Our target is an HTH cro/C1-type domain-containing protein from Pseudonocardia: MNLLRLRFTHPDNLTDSEILMAASDLRSDHYRLRPQDVARIVEAVRRRHDLTAREIATLTGYPLRTVFRILRQR

We start from this antibody Fv: VH: QVQLQQPGSELVRPGASVKLSCKASGYTLTGEVLHWVKQRPGQGLEWIGNIISVVNLINYNEKFKRKATLTVDTSSNTAYMELSSLTSEDSAVYFCTVTIRNYWGQGTSVTVSS VL: DVVMTQTPLSLPVSLGDQASISCRSSQSLEDEYGDTNLHWYLQKPGQSPKLLIYKVSNRASGVPDRFSGSGSGTDFTLKISRVEAEDLGVYFCSQRKDDPKTFGGGTKLEIK

The predicted pose of the binder on its target:
Amino acid sequence: MNLLRLRFTHPDNLTDSEILMAASDLRSDHYRLRPQDVARIVEAVRRRHDLTAREIATLTGYPLRTVFRILRQR
Amino acid sequence: QVQLQQPGSELVRPGASVKLSCKASGYTLTGEVLHWVKQRPGQGLEWIGNIISVVNLINYNEKFKRKATLTVDTSSNTAYMELSSLTSEDSAVYFCTVTIRNYWGQGTSVTVSS
Amino acid sequence: DVVMTQTPLSLPVSLGDQASISCRSSQSLEDEYGDTNLHWYLQKPGQSPKLLIYKVSNRASGVPDRFSGSGSGTDFTLKISRVEAEDLGVYFCSQRKDDPKTFGGGTKLEIK
Repeated sequence: MNLLRLRFTHPDNLTDSEILMAASDLRSDHYRLRPQDVARIVEAVRRRHDLTAREIATLTGYPLRTVFRILRQR
Repeated sequence: QVQLQQPGSELVRPGASVKLSCKASGYTLTGEVLHWVKQRPGQGLEWIGNIISVVNLINYNEKFKRKATLTVDTSSNTAYMELSSLTSEDSAVYFCTVTIRNYWGQGTSVTVSS
Repeated sequence: DVVMTQTPLSLPVSLGDQASISCRSSQSLEDEYGDTNLHWYLQKPGQSPKLLIYKVSNRASGVPDRFSGSGSGTDFTLKISRVEAEDLGVYFCSQRKDDPKTFGGGTKLEIK
């Protein structure tokens, strides 16, 4: 998944697979996504896939506390 | 249209291993979170773990971490769960599921018998 | 592990009766979104489990409105307003807030 594409595509327009790939690509520090775009990806994973916050932390490479903070900031 | 196909039963001996298949048709497993669930007769359900093959990520229930091994063969669109060192406690029906989509296999009944 | 406790274990009914099934969790199932990660499944005889209700009260696709869920925190209820023969089977509550994902022990809905 090319995360640059996500700056121009709302997560609601991505497939369920593209959301997983976008979340996994957050492990890389190679792009500058806005905090709100990161939050939208994390929220889309939580909504569209059967993963816990811990599993999302593993998927994205973020600490669990960071995933909790993102999910709280709807 | 969407199906998760599992063999109906497996008869295996104690101490052996068995590899259970879950073949998807009508969609591609690589884009999904696939779960495995255990059900012993007259008992509740236990979550074994899940696999996210598009990113090669596997999450296990600690109880099953040394019992189960999850894989996906993307070329055949088939998920596998291998159960090792079988005992009578492993006799159960095992389901594969993309739970949030409400896709469930019909389950494989594993009987461990000497 | 989050322990899910269902009562009753068996619920004999006559067709047309109201049925009520209780589920209690050992921890609050509310997540940091404000969602409550409590789900209900129905396993009809000889079949796999199927999602019935997600996040306490939302019916899965194709589930009739005679099924309703309620509750918050640690205490949850599934109600069936008028039981039909197709409703018979074992009902499970489940939590997806934390790993390992866990299920209640089941409630068998059966004819008197």

The site is largely helical. It offers a nonpolar patch of Leu20, Met21, Leu51 and Leu59, a loop carrying His49, Asp50 and Thr52, and charged side chains such as Asp16, Arg46, Arg54 and Glu55. Antibody residues are marked heavy or light and numbered sequentially along each chain; unmarked residues belong to the target. Every structure and outcome here is a model's prediction, untested by experiment.

## Trial 1

We change heavy Gly31 to Thr and light Lys97 to His, and the pair is predicted to be deleterious. The glycine lies near Asp16, Ser17, Leu20 and His49, while threonine only grazes Ser17. The histidine loses the lysine's faint touch on Thr52. Either mutation could be responsible.

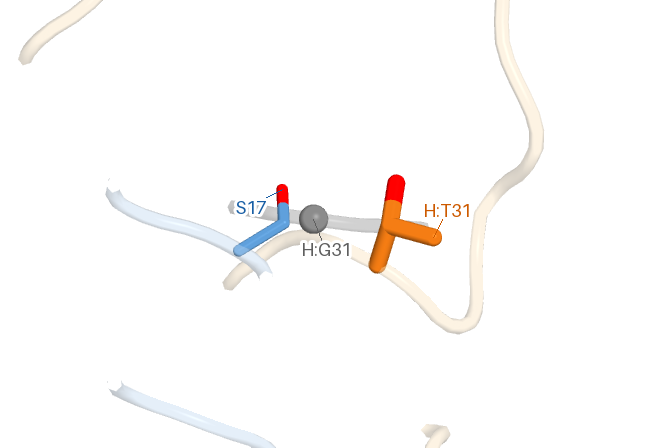
Heavy Gly31 to Thr beside Ser17, with the old side chain gray, the new one orange and the target blue. In every panel, a dashed line is a polar contact in that particular model; the description keeps to bonds found in a majority of the models.

## Trial 2

Next come heavy Leu57 to Ile, heavy Thr99 to Ser, heavy Ile100 to Arg and light Asp98 to Leu. Together they are predicted to be neutral.

The isoleucine keeps Leu59 but leaves Thr58, and the serine hydrogen-bonds to Asp50. The new arginine abandons the loop for a salt bridge with Asp16, which heavy Arg101 loses. Similarly, the Arg54 bridge passes from light Asp98 to light Asp99. These charge pairs change hands, which may explain the tie. We keep the starting design.

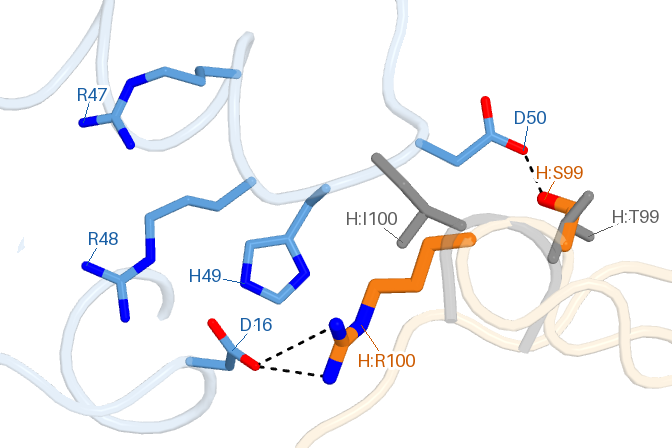
Heavy Ile100 to Arg and heavy Thr99 to Ser, with Asp16 and Arg47 through Asp50.

## Trial 3

With heavy Gly31 to Met and light Lys101 to Ala, the design underperforms in silico. Methionine rests against Ser17 but gives up the glycine's other neighbours. Neither residue at light 101 holds a steady contact here, so the contacts leave the cause unclear.

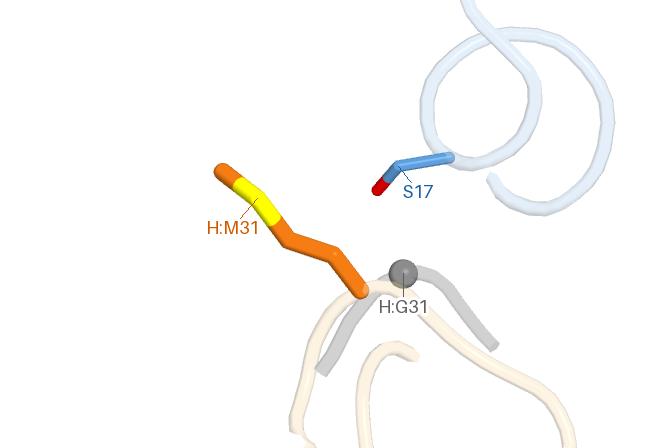
Heavy Gly31 to Met beside Ser17.

## Trial 4

Four heavy mutations arrive together: Gly31 to Gln, Val33 to Leu, His35 to Arg and Asn50 to Met. This variant is far less likely to bind, by the model, which cannot place it reliably.

Originally, heavy Val33 sits against His49 and Leu51, and heavy Asn50 hydrogen-bonds to Glu55. Methionine cannot offer that bond, and all four replacements are larger, so crowding is plausible.

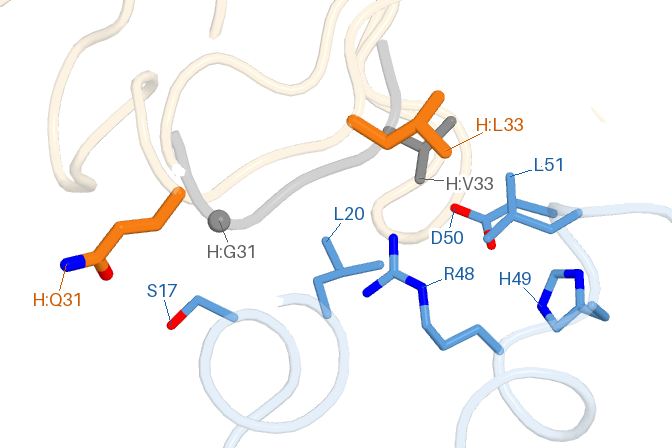
Heavy Val33 to Leu and heavy Gly31 to Gln, with Ser17, Leu20, His49 and Leu51.

## Trial 5

Now we combine heavy Gly31 to Asn, heavy Ile52 to Trp, light Gly34 to Ser and light Asp99 to Ala. The result comes out far behind in the prediction, with no dependable binding geometry. Heavy Ile52 normally nestles against Leu20 and Leu51, where tryptophan may be too bulky, though the other mutations could matter as much.

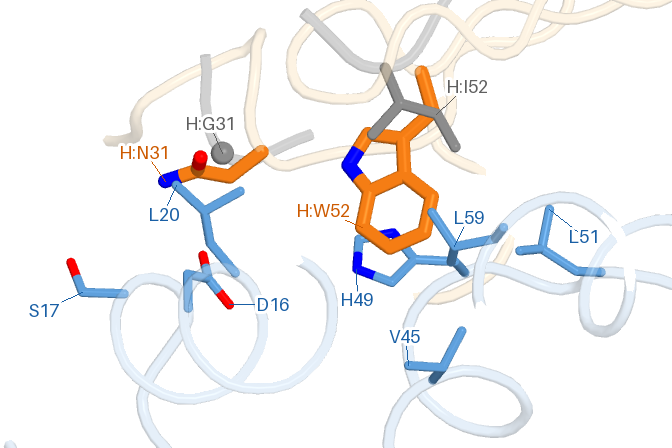
Heavy Ile52 to Trp and heavy Gly31 to Asn, with Asp16, Leu20, Leu51 and Leu59.

## Trial 6

Heavy Asn59 to Leu, on its own, is inferior by the score. Leucine keeps the asparagine's contact with Glu55 and adds Thr58, but heavy Ile52 loses Leu51. A nonpolar side chain is probably a poorer neighbour for the charged glutamate, and it may disturb the packing nearby.

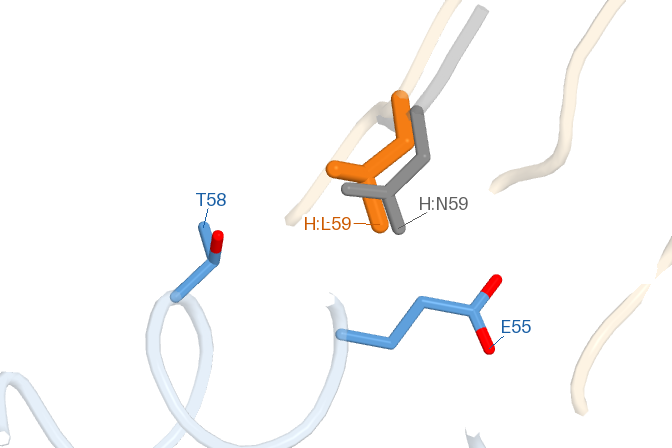
Heavy Asn59 to Leu, with Glu55 and Thr58.

## Trial 7

Heavy Leu57 to Ile returns alone and is predicted to be beneficial. As before, it keeps Leu59 and releases Thr58.

The gains appear elsewhere: heavy Thr99 hydrogen-bonds to Asp50, light Lys101 to that residue's backbone, and light Asp99 forms a salt bridge with Arg54. Isoleucine branches closer to the backbone, which may let the antibody settle better against the loop. This becomes the current lead.

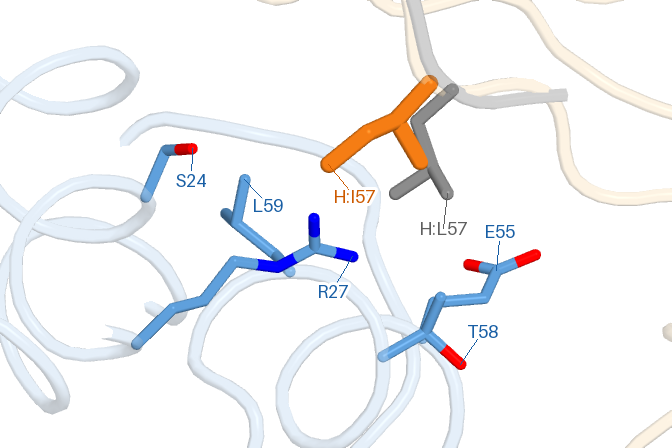
Heavy Leu57 to Ile, with Ser24, Thr58 and Leu59.

## Trial 8

Pairing heavy Gly31 to Arg with light Asp99 to Ser puts the design far behind the current lead in the prediction. The arginine merely brushes Ser17 and Leu20. Serine escapes the aspartate's like-charge neighbour, Glu55, but forfeits the Arg54 salt bridge, and heavy His35 loses its hold on Asp50. Easing that repulsion apparently does not offset the pair's costs.

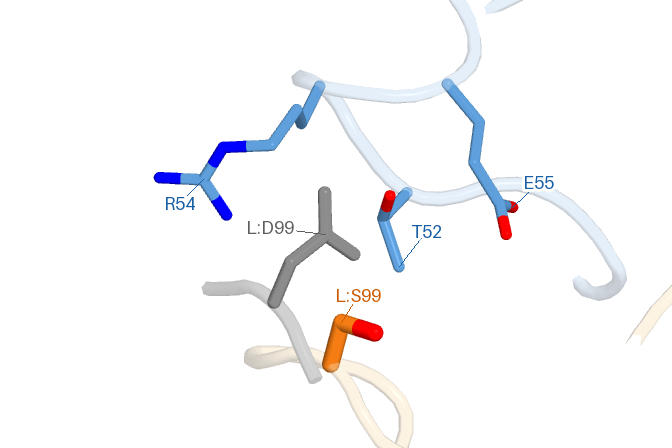
Light Asp99 to Ser, with Thr52, Arg54 and Glu55.

## Trial 9

Here we make heavy Ile57 to Leu, heavy Asn59 to Asp, heavy Arg101 to Glu and light Tyr33 to Asp. The combination is predicted to be strongly deleterious.

The leucine shifts off Leu59 toward Glu55 and Thr58. Heavy Asp59 bridges to Arg54 but sits beside the like-charged Glu55. Reversing the charge at heavy 101 removes the Asp16 bridge and a hydrogen bond to the Arg48 backbone. Without its ring, light 33 keeps Leu71 but loses Arg46. Heavy His35 also releases Asp50, so several losses may add up.

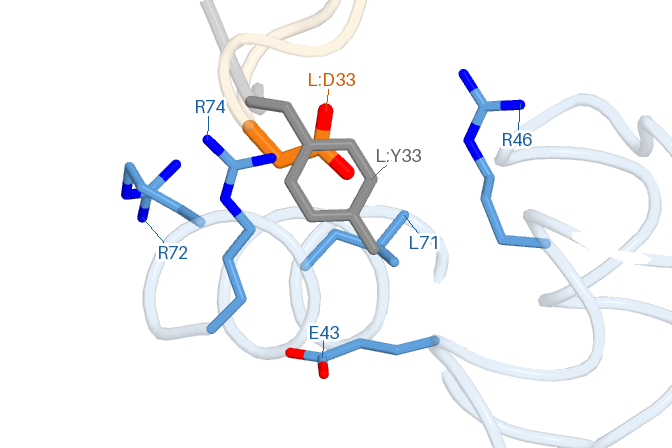
Light Tyr33 to Asp, with Arg46, Leu71 and Arg72.

## Trial 10

With heavy Thr30 to Asn and light Lys101 to Arg, the variant outperforms the current lead in silico and replaces it.

Heavy 30 only skims Ser17 either way. Like the lysine in the lead, arginine bridges to Asp50 and Glu55 and hydrogen-bonds to the Asp50 backbone. Light Arg96 gains Thr52, while heavy His35 loses a hydrogen bond to Asp50. Arginine's broad charged group may span the acids better, but neither mutation is tested alone.

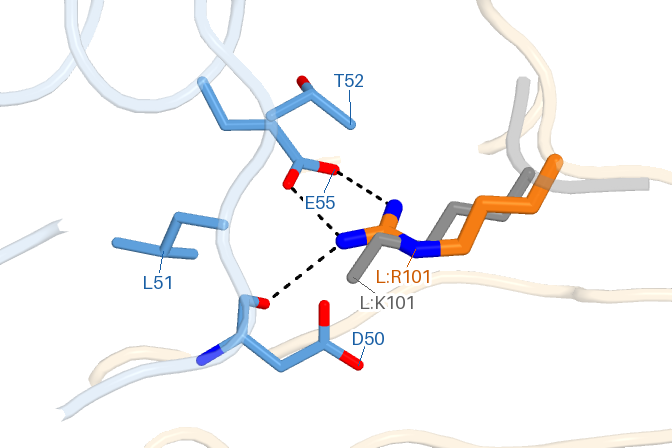
Light Lys101 to Arg, with Asp50, Thr52 and Glu55.

## Trial 11

Heavy Glu32 to Asp makes the design less likely to bind, by the model. The shorter acid remains near the like-charged Asp16. Heavy Ile100 gains contact with Asp50, but heavy His35 and heavy Thr99 lose theirs. In this setting, the shortening seems to unsettle the loop contacts without relieving the repulsion.

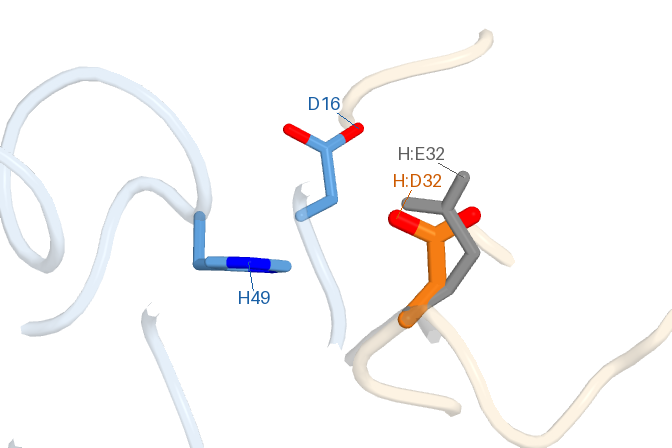
Heavy Glu32 to Asp, with Asp16 and His49.

## Trial 12

On the other chain, light Glu32 to Ser leaves the prediction essentially unchanged. Glutamate lies against Phe68 and forms a salt bridge and backbone hydrogen bond with Arg72, whereas serine hardly reaches either residue. Those contacts may be worth little, or may be offset as light Tyr33 picks up Arg74 and light Asp99 settles against Thr52. The current lead stays.

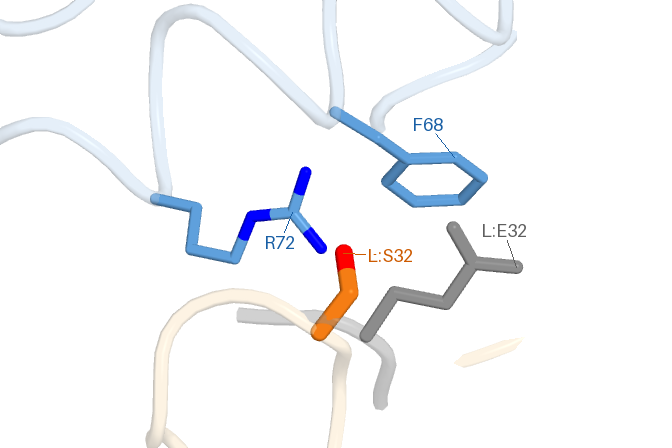
Light Glu32 to Ser, with Phe68 and Arg72.

## Trial 13

Heavy Arg101 to Ser together with light Asp99 to Phe is far inferior by the score. Serine loses the Asp16 salt bridge. Phenylalanine lies against Arg54 and Glu55, but cannot replace the aspartate's bridge to Arg54 or hydrogen bond to Thr52. Heavy His35 and heavy Thr99 also let go of Asp50. Bulk seems a poor substitute for this polar network.

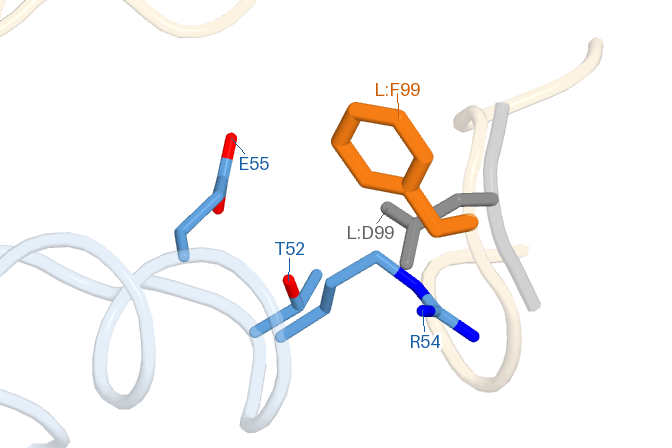
Light Asp99 to Phe, with Thr52, Arg54 and Glu55.

## Trial 14

We now make heavy Asn30 to Thr, heavy Glu32 to Asp, heavy Ile100 to Thr and light Glu32 to Ser. The set comes out ahead in the prediction and becomes the current lead.

The restored heavy Thr30 makes a backbone hydrogen bond with Ser17. Heavy Asp32, still near Asp16, now hydrogen-bonds to His49, which heavy Val33 releases. Heavy Thr100 sits against His49 and Asp50, where isoleucine had only fleeting contact in the previous lead. Light Ser32 again does little, while light Arg96 gains a bond to the Leu51 backbone.

Remember that, alone, heavy Asp32 scored lower and light Ser32 was neutral. Perhaps the smaller heavy Thr100 lets the loop approach the aspartate, but no variant isolates that effect.

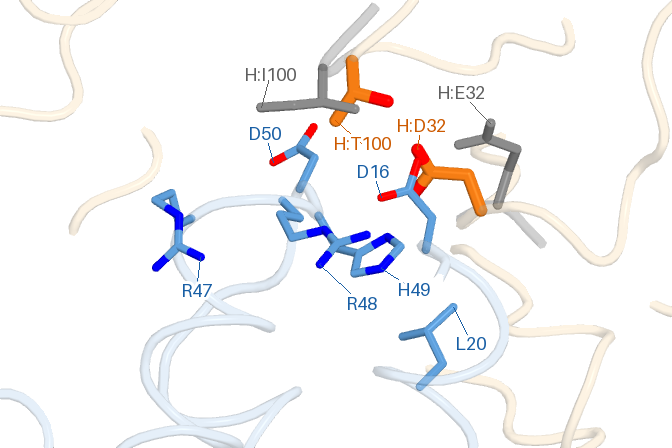
Heavy Glu32 to Asp and heavy Ile100 to Thr, with Asp16, His49 and Asp50.

## Trial 15

Take heavy Asp32 to Tyr, heavy Asn59 to Tyr, light Arg96 to Ser and light Asp99 to Gly. This variant underperforms badly in silico, and its placement is uncertain. The mutations remove side chains that bond to His49, Asp50, Thr52 and Arg54, and put a large ring where asparagine met Glu55. Lost polar partners and crowding could both contribute.

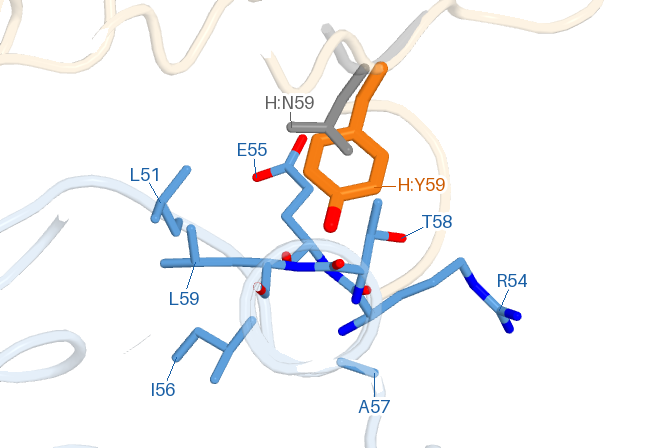
Heavy Asn59 to Tyr, laid onto the earlier design's pose, with Arg54, Glu55 and Thr58.

## What the target wants

The best design comes from trial 14, with a confidently modelled interface and a far better score than the start: VH: QVQLQQPGSELVRPGASVKLSCKASGYTLTGDVLHWVKQRPGQGLEWIGNIISVVNIINYNEKFKRKATLTVDTSSNTAYMELSSLTSEDSAVYFCTVTTRNYWGQGTSVTVSS VL: DVVMTQTPLSLPVSLGDQASISCRSSQSLEDSYGDTNLHWYLQKPGQSPKLLIYKVSNRASGVPDRFSGSGSGTDFTLKISRVEAEDLGVYFCSQRKDDPRTFGGGTKLEIK

It carries heavy Glu32 to Asp, heavy Leu57 to Ile, heavy Ile100 to Thr, light Glu32 to Ser and light Lys101 to Arg.

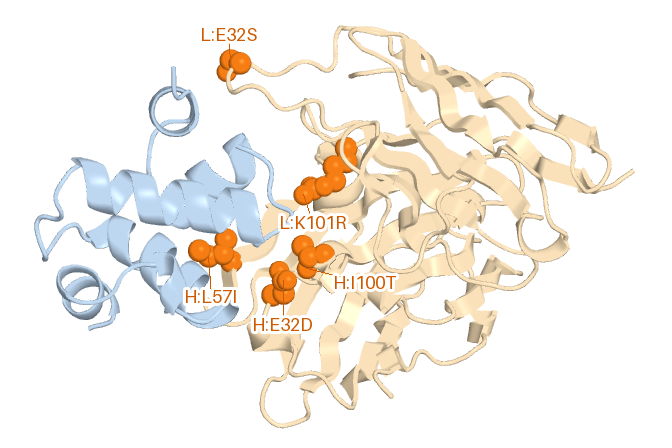
The final complex, with the target pale blue, the binder pale orange and side chains that differ from the start as orange spheres.

The predictions favor compact, branched nonpolar residues at heavy 33, 52, 54, 55 and 57, covering Leu20, Met21, Leu51 and Leu59. Around Asp50 they favor polar partners: heavy His35, Thr99 and Thr100, with arginines at light 96 and 101. Glu55 suits the amides of heavy Asn50 and Asn59. Heavy Arg101 pairs with Asp16, light Asp99 with Arg54, and light Tyr33 covers Arg46, Phe68 and Leu71. Heavy Asp32 reaches His49 but pays off only in combination, and light 32 can do without its charge.

The predictions argue against leucine at heavy 59 and against crowding the nonpolar patch. They also favor keeping heavy Gly31, heavy Arg101 and light Asp99: every variant replacing one falls behind, although always in the company of other mutations.